The surface our binder covers is part oily and part charged: hydrophobic helix faces, a neighboring loop, acidic side chains on one side and arginines on the other. It belongs to a SufE family protein from Caldithrix.

Here is the target: MKSIEEIMREIAAGMAFLEPMQRIEYLIDLSKKAKGLPNELRTDENKVYGCASETWLAVQEEDDRMTIATDSEAAIVKGLLQLLEQCFNGHSKEEIVSVDGQRVLDTVGLGGSLSNRRMNGFASAIEKVQRQLRERIELEKKQLH

And here is the starting design, a 91-residue minibinder: MSEEEKIKEMKKVLKKTIEKLKKAIEKDPDNFGELEGLREELKEYFARGDFSAKVRDEIYDLILTYLDKYGPENKAIRKLLLEVLEPIHKI

Every structure and outcome we discuss is computed, with nothing measured at the bench. Each round alters the incumbent, the best design so far, and is judged against it. Substitutions are always in the binder, which meets the target through helices 3 and 4.

We begin with R48K, and the predicted outcome is a wash. Neither arginine nor lysine at this helix 2 position makes lasting contact with the target.

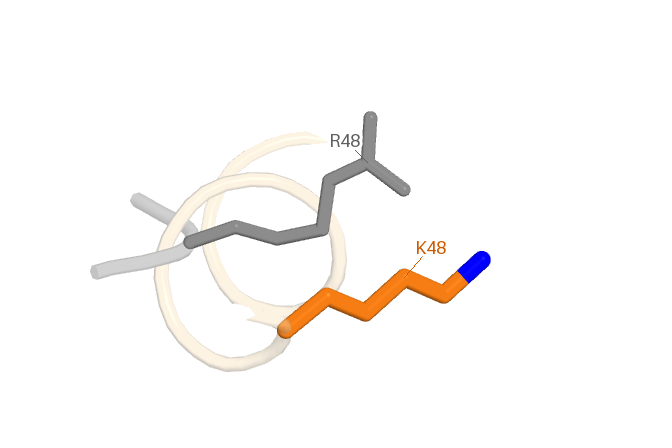
R48K, with no target residue near enough to draw; close-ups show old side chains in gray, new ones in orange and target residues in blue. Dashes in these pictures mark polar contacts in a single prediction; the text follows the consensus of the predictions, so the two can differ.

If we introduce T65D, we see steady predicted binding. On helix 3, a hydrogen bond to target R118 becomes salt bridges to both R117 and R118. But binder D57 lets go of target S115 and N116, which may cancel the benefit.

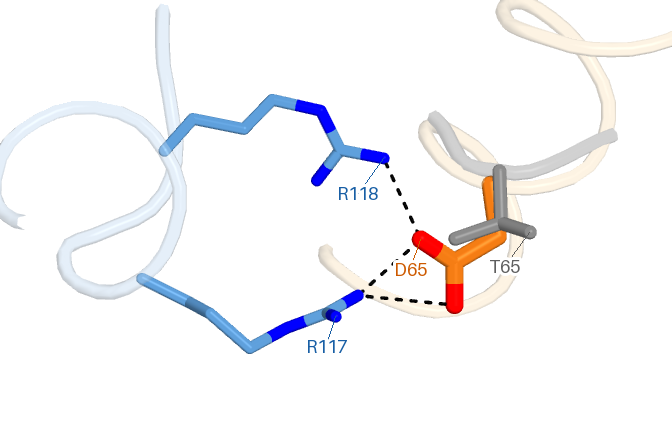
T65D with target R117 and R118.

Together, I7E, G33K, G71A and R78M make for an essentially unchanged binder in the model. The first two lie off the interface. A71 rests on target I28, which glycine only grazed. On helix 4, M78 gives up salt bridges to target E25 and D29, but lies against E25 and I28 and ends a like-charge encounter with K32, plausibly an even trade.

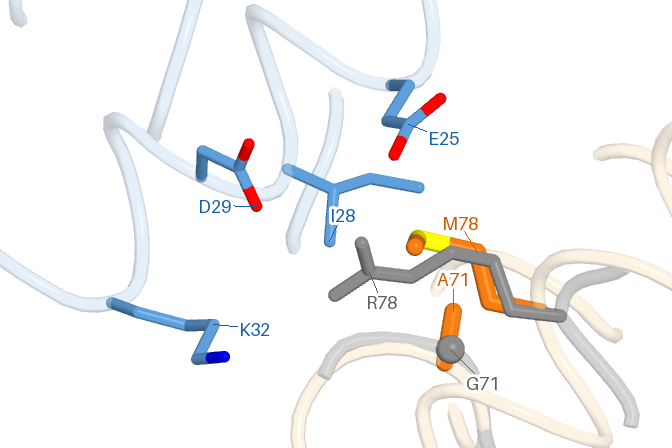
R78M and G71A with target E25, I28, D29 and K32.

The variant with D61E, D68E, R78E and E86Q is predicted to bind less avidly than the incumbent. The lengthened acids on helix 3 keep their salt bridges, though E68 loses a hydrogen bond to the backbone of target A75. Q86 still touches target M21. My suspect is E78, which puts negative charge beside target E25 and D29, but it is not tested alone.

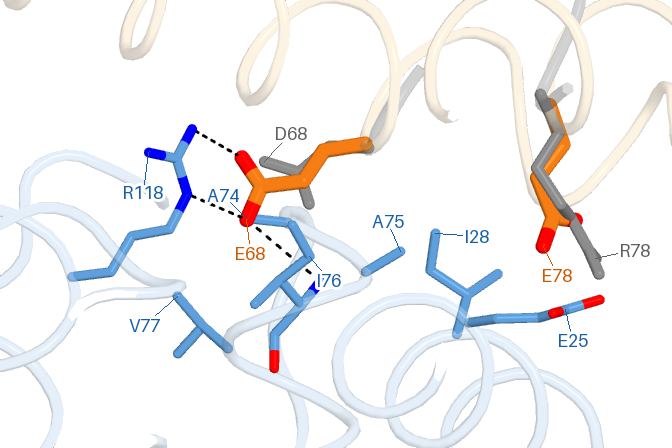
D68E and R78E with target E25, I28, A74 to V77 and R118.

Combining E58D, Y60T, G71A and L85F strengthens predicted binding. D58 keeps the salt bridge to target R117, A71 only brushes I28, and F85, on helix 4, reaches I24 as well as M21. On helix 3, Y60 lay along target S113 to S115 and hydrogen-bonded to the backbone, whereas T60 touches only S115. The contacts offer no clear explanation, but all four substitutions enter the new incumbent.

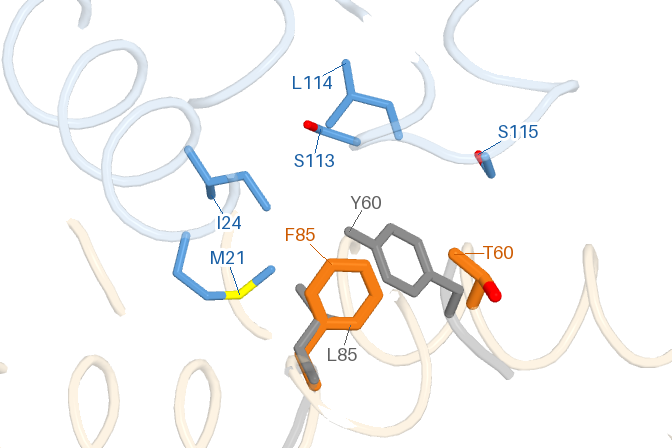
Y60T and L85F with target M21, I24 and S113 to S115.

For F85L, the predicted outcome is a gain. The restored leucine keeps target M21 and releases I24, while binder D58 loses its salt bridge and binder K54 is no longer close to the like-charged target R117. Perhaps leucine simply fits better than the ring. We carry it forward, so the incumbent now has E58D, Y60T and G71A.

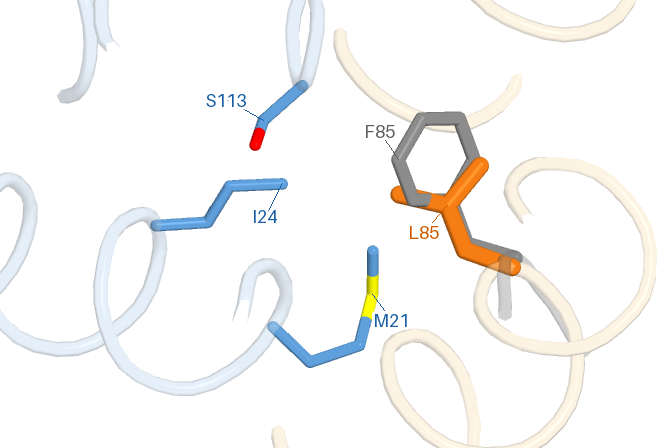
F85L with target M21, I24 and S113.

Introduce D57A, E73A, L82M and E86D, and we see much looser predicted binding. Alanine at 57, on helix 3, gives up contact with target S115 and a hydrogen bond to the backbone of N116. E73 had only skimmed target K32, and M82 and D86 keep their predecessors' partners. Losing D57 may matter, though altered fit on helix 4 could too.

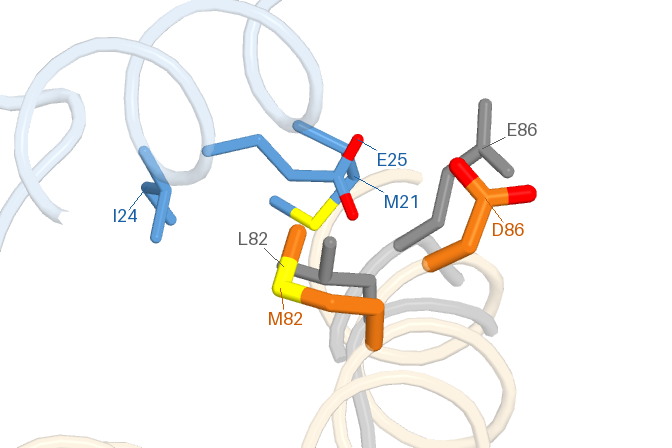
L82M and E86D with target M21, I24 and E25.

P72K makes for a far worse binder in the prediction. Proline, at the end of helix 3, nestles against target I28, K32 and A75. Lysine keeps the backbone hydrogen bond to K32 and touches S31, but leaves I28 and A75 and brings its charge near target K78. This spot seems to suit a compact, uncharged ring.

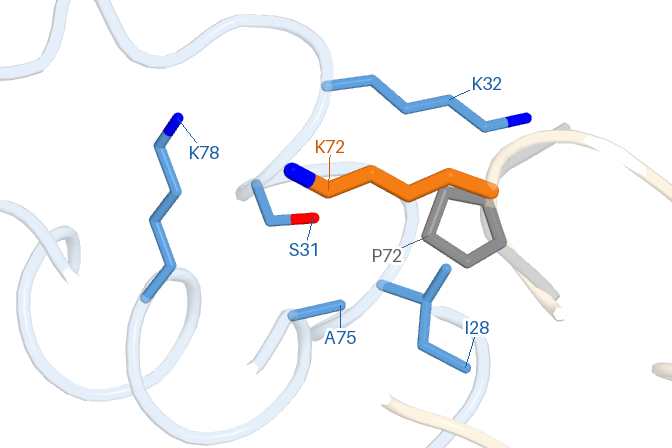
P72K with target I28, S31, K32, A75 and K78.

The L82A variant is expected to bind far less avidly than the incumbent. From helix 4, leucine spans target M21, I24 and E25, while alanine reaches only M21. Binder A71 and P72 also come off target I28, suggesting that this leucine helps seat the wider interface.

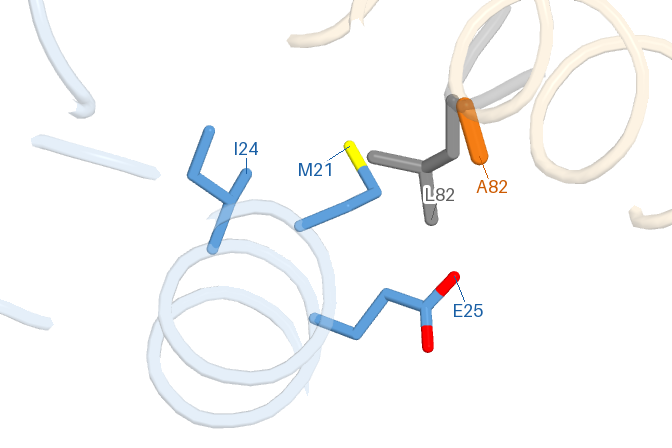
L82A with target M21, I24 and E25.

The set L64F, D68L, E73R and L85Y sharply weakens predicted binding. The model cannot place this variant reliably, so we know only what is replaced. On helix 3, L64 sat against target I76, L114 and R118, and D68 paired with R118 while hydrogen-bonding to the backbone of A75 and I76. Leucine's side chain can form neither kind of bond, but the blame remains shared.

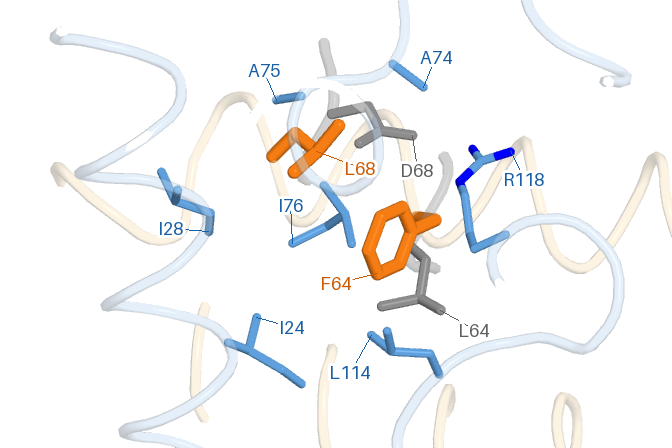
D68L and L64F with target I24, I28, A74 to I76, L114 and R118.

For M10F, K20E, L67I and R78M, the predicted outcome is a loss. The first two are on helix 1, away from the target. I67 still touches target I28, and M78 again trades salt bridges for packing, but binder A71 and P72 slip off I28. R78M was tolerated in other company, so we cannot pin this on it alone.

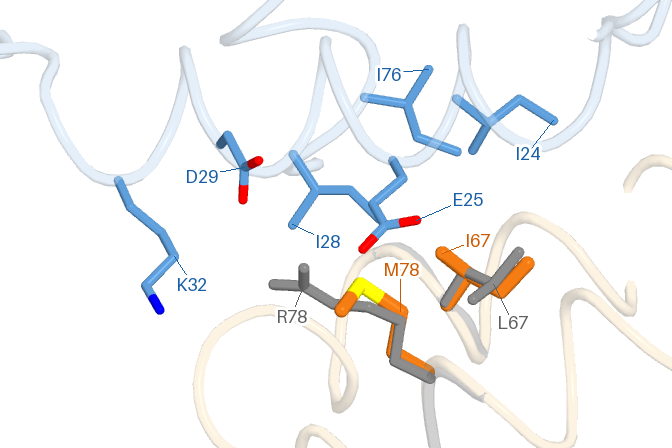
R78M and L67I with target I24, E25, I28, D29, K32 and I76.

With D61G, P72A, L85Y and H89R, we see much looser predicted binding. Glycine strips away D61's hydrogen bond to target S115 and its salt bridges to R117 and R118. A72 loses target I28 and A75, and R89, on helix 4, loses M21. Y85 adds contact with target I24 and a hydrogen bond to the backbone of S113, apparently too little to compensate.

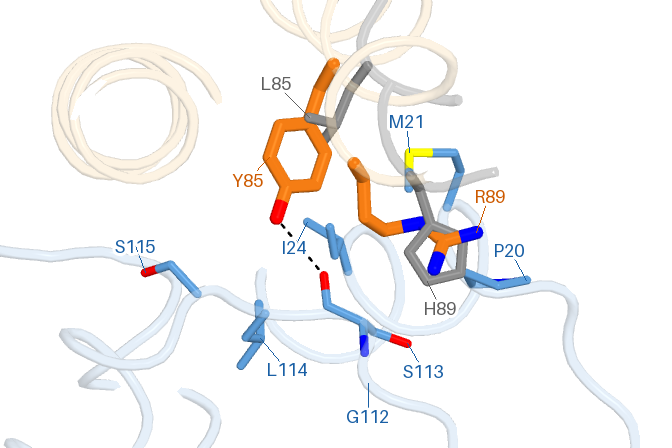
H89R and L85Y with target P20, M21, I24 and G112 to S115.

E86W makes for a much worse predicted binder. Tryptophan keeps target M21 and adds P20, yet binder H89 loses M21 and binder P72 loses I28. The bulky ring may be nudging the binder out of position.

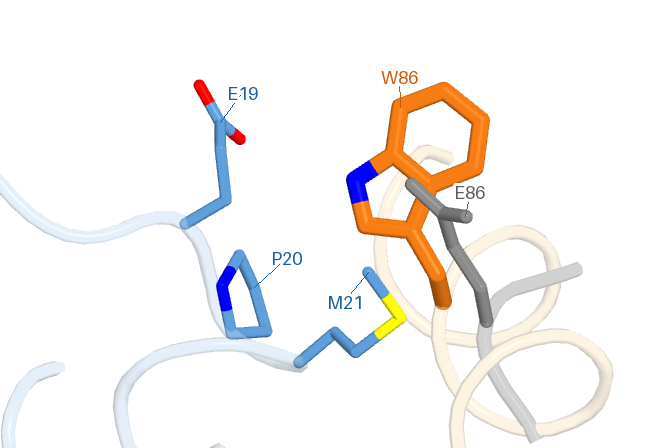
E86W with target E19, P20 and M21.

The variant carrying L64F, D68N, E73Q and L82F is expected to bind far less avidly. No trustworthy pose emerges. Rings replace two well-packed leucines, and asparagine lacks the charge that paired D68 with target R118; any of these could be responsible.

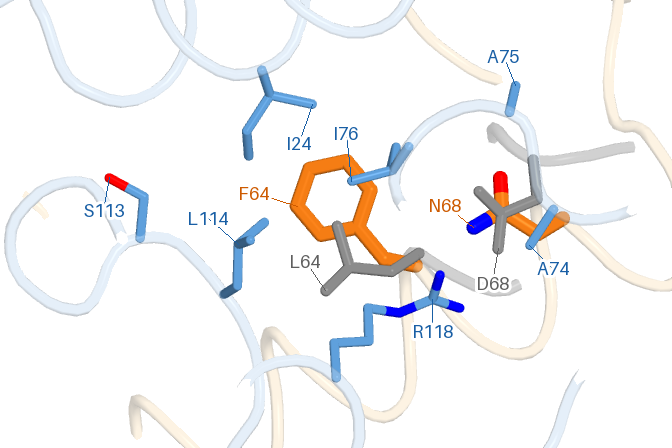
L64F and D68N, laid onto the incumbent's pose, with target I24, A74 to I76, S113, L114 and R118.

Applying E9K, K22E, D58E and A71G leaves predicted binding about where it was. The helix 1 positions are off the interface, neither acid at 58 holds a contact here, and G71 merely grazes target I28. Undoing two earlier substitutions at no evident cost hints that Y60T matters more, though it is never tested alone.

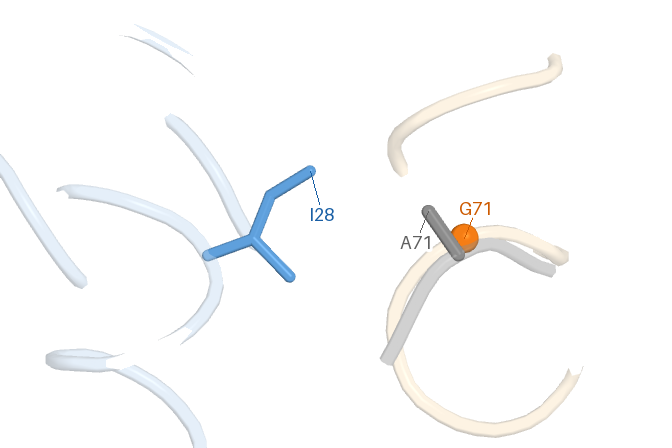
A71G with target I28.

For L64Y, the predicted outcome is a large loss. Tyrosine gains target I24, S115 and a hydrogen bond to the backbone of S113, but loses L114, and binder D57 detaches from S115 and N116. I infer that the site is sized for leucine, which also fits both phenylalanine variants.

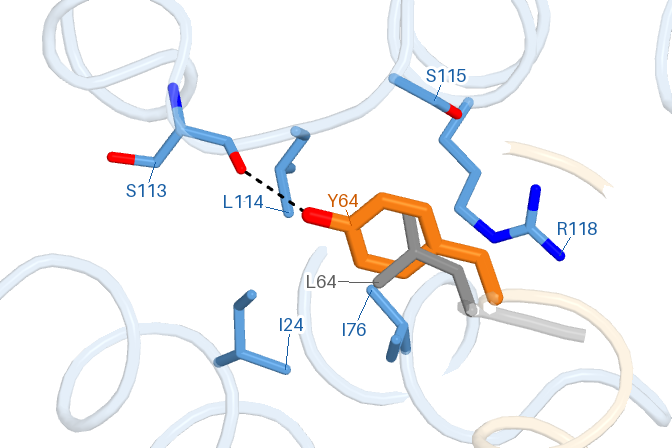
L64Y with target I24, I76, S113 to S115 and R118.

If we introduce D57E, L64G, L67F and R78E, we see far looser predicted binding. The pose is too uncertain to give contacts. Glycine removes the side chain that filled the space by target I76 and L114, and E78 reverses the charge that paired with E25 and D29, but we cannot separate these from the other two changes.

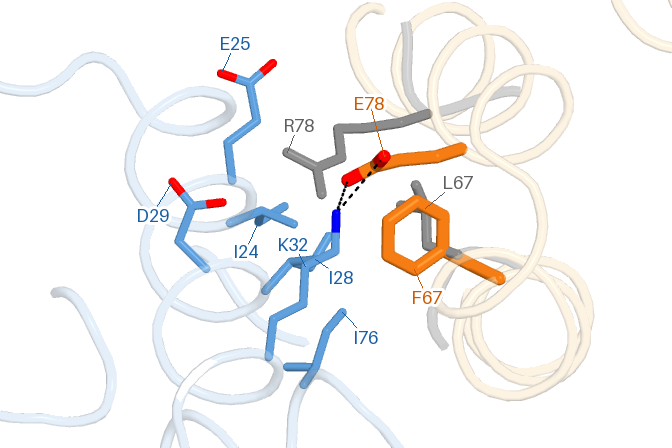
R78E and L67F with target I24, E25, I28, D29, K32 and I76.

The best design, then, is the one left by F85L, carrying E58D, Y60T and G71A. It is predicted to bind far better than the start, with a confidently modelled interface.

Here is its sequence: MSEEEKIKEMKKVLKKTIEKLKKAIEKDPDNFGELEGLREELKEYFARGDFSAKVRDDITDLILTYLDKYAPENKAIRKLLLEVLEPIHKI

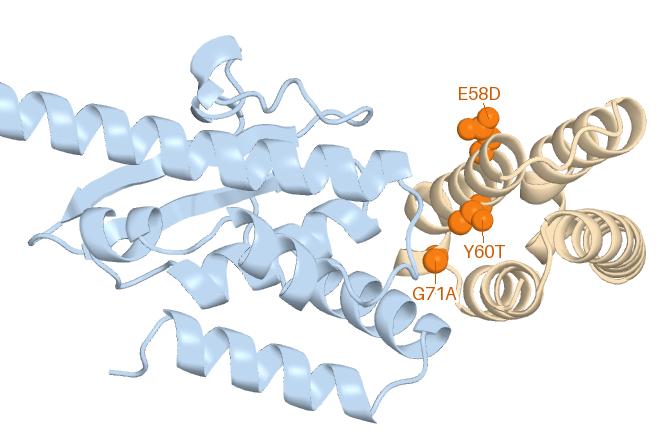
The final complex, with the target in pale blue, the binder in pale orange and side chains that differ from the start as orange spheres.

So what does this target want? The predictions favor leucine at binder position 64, against target I76 and L114; leucine at 82 and 85, against the helix bearing target M21; and proline at 72, against target I28 and A75. Single substitutions support each of these choices.

On less direct evidence, they favor short acids on helix 3: D57 by target N116, D61 by the arginines, and D68 by R118 and the backbone of A75 and I76. Threonine suits binder position 60, and 65 accepts threonine or aspartate. At 78, arginine complements the target's acids, methionine is sometimes tolerated, and glutamate appears only in losing variants.

They disfavor aromatic bulk at binder positions 64, 85 and 86, lysine at 72, and trimming L82 to alanine. On this surface, a side chain that fits tends to fare better in the predictions than one that merely touches more.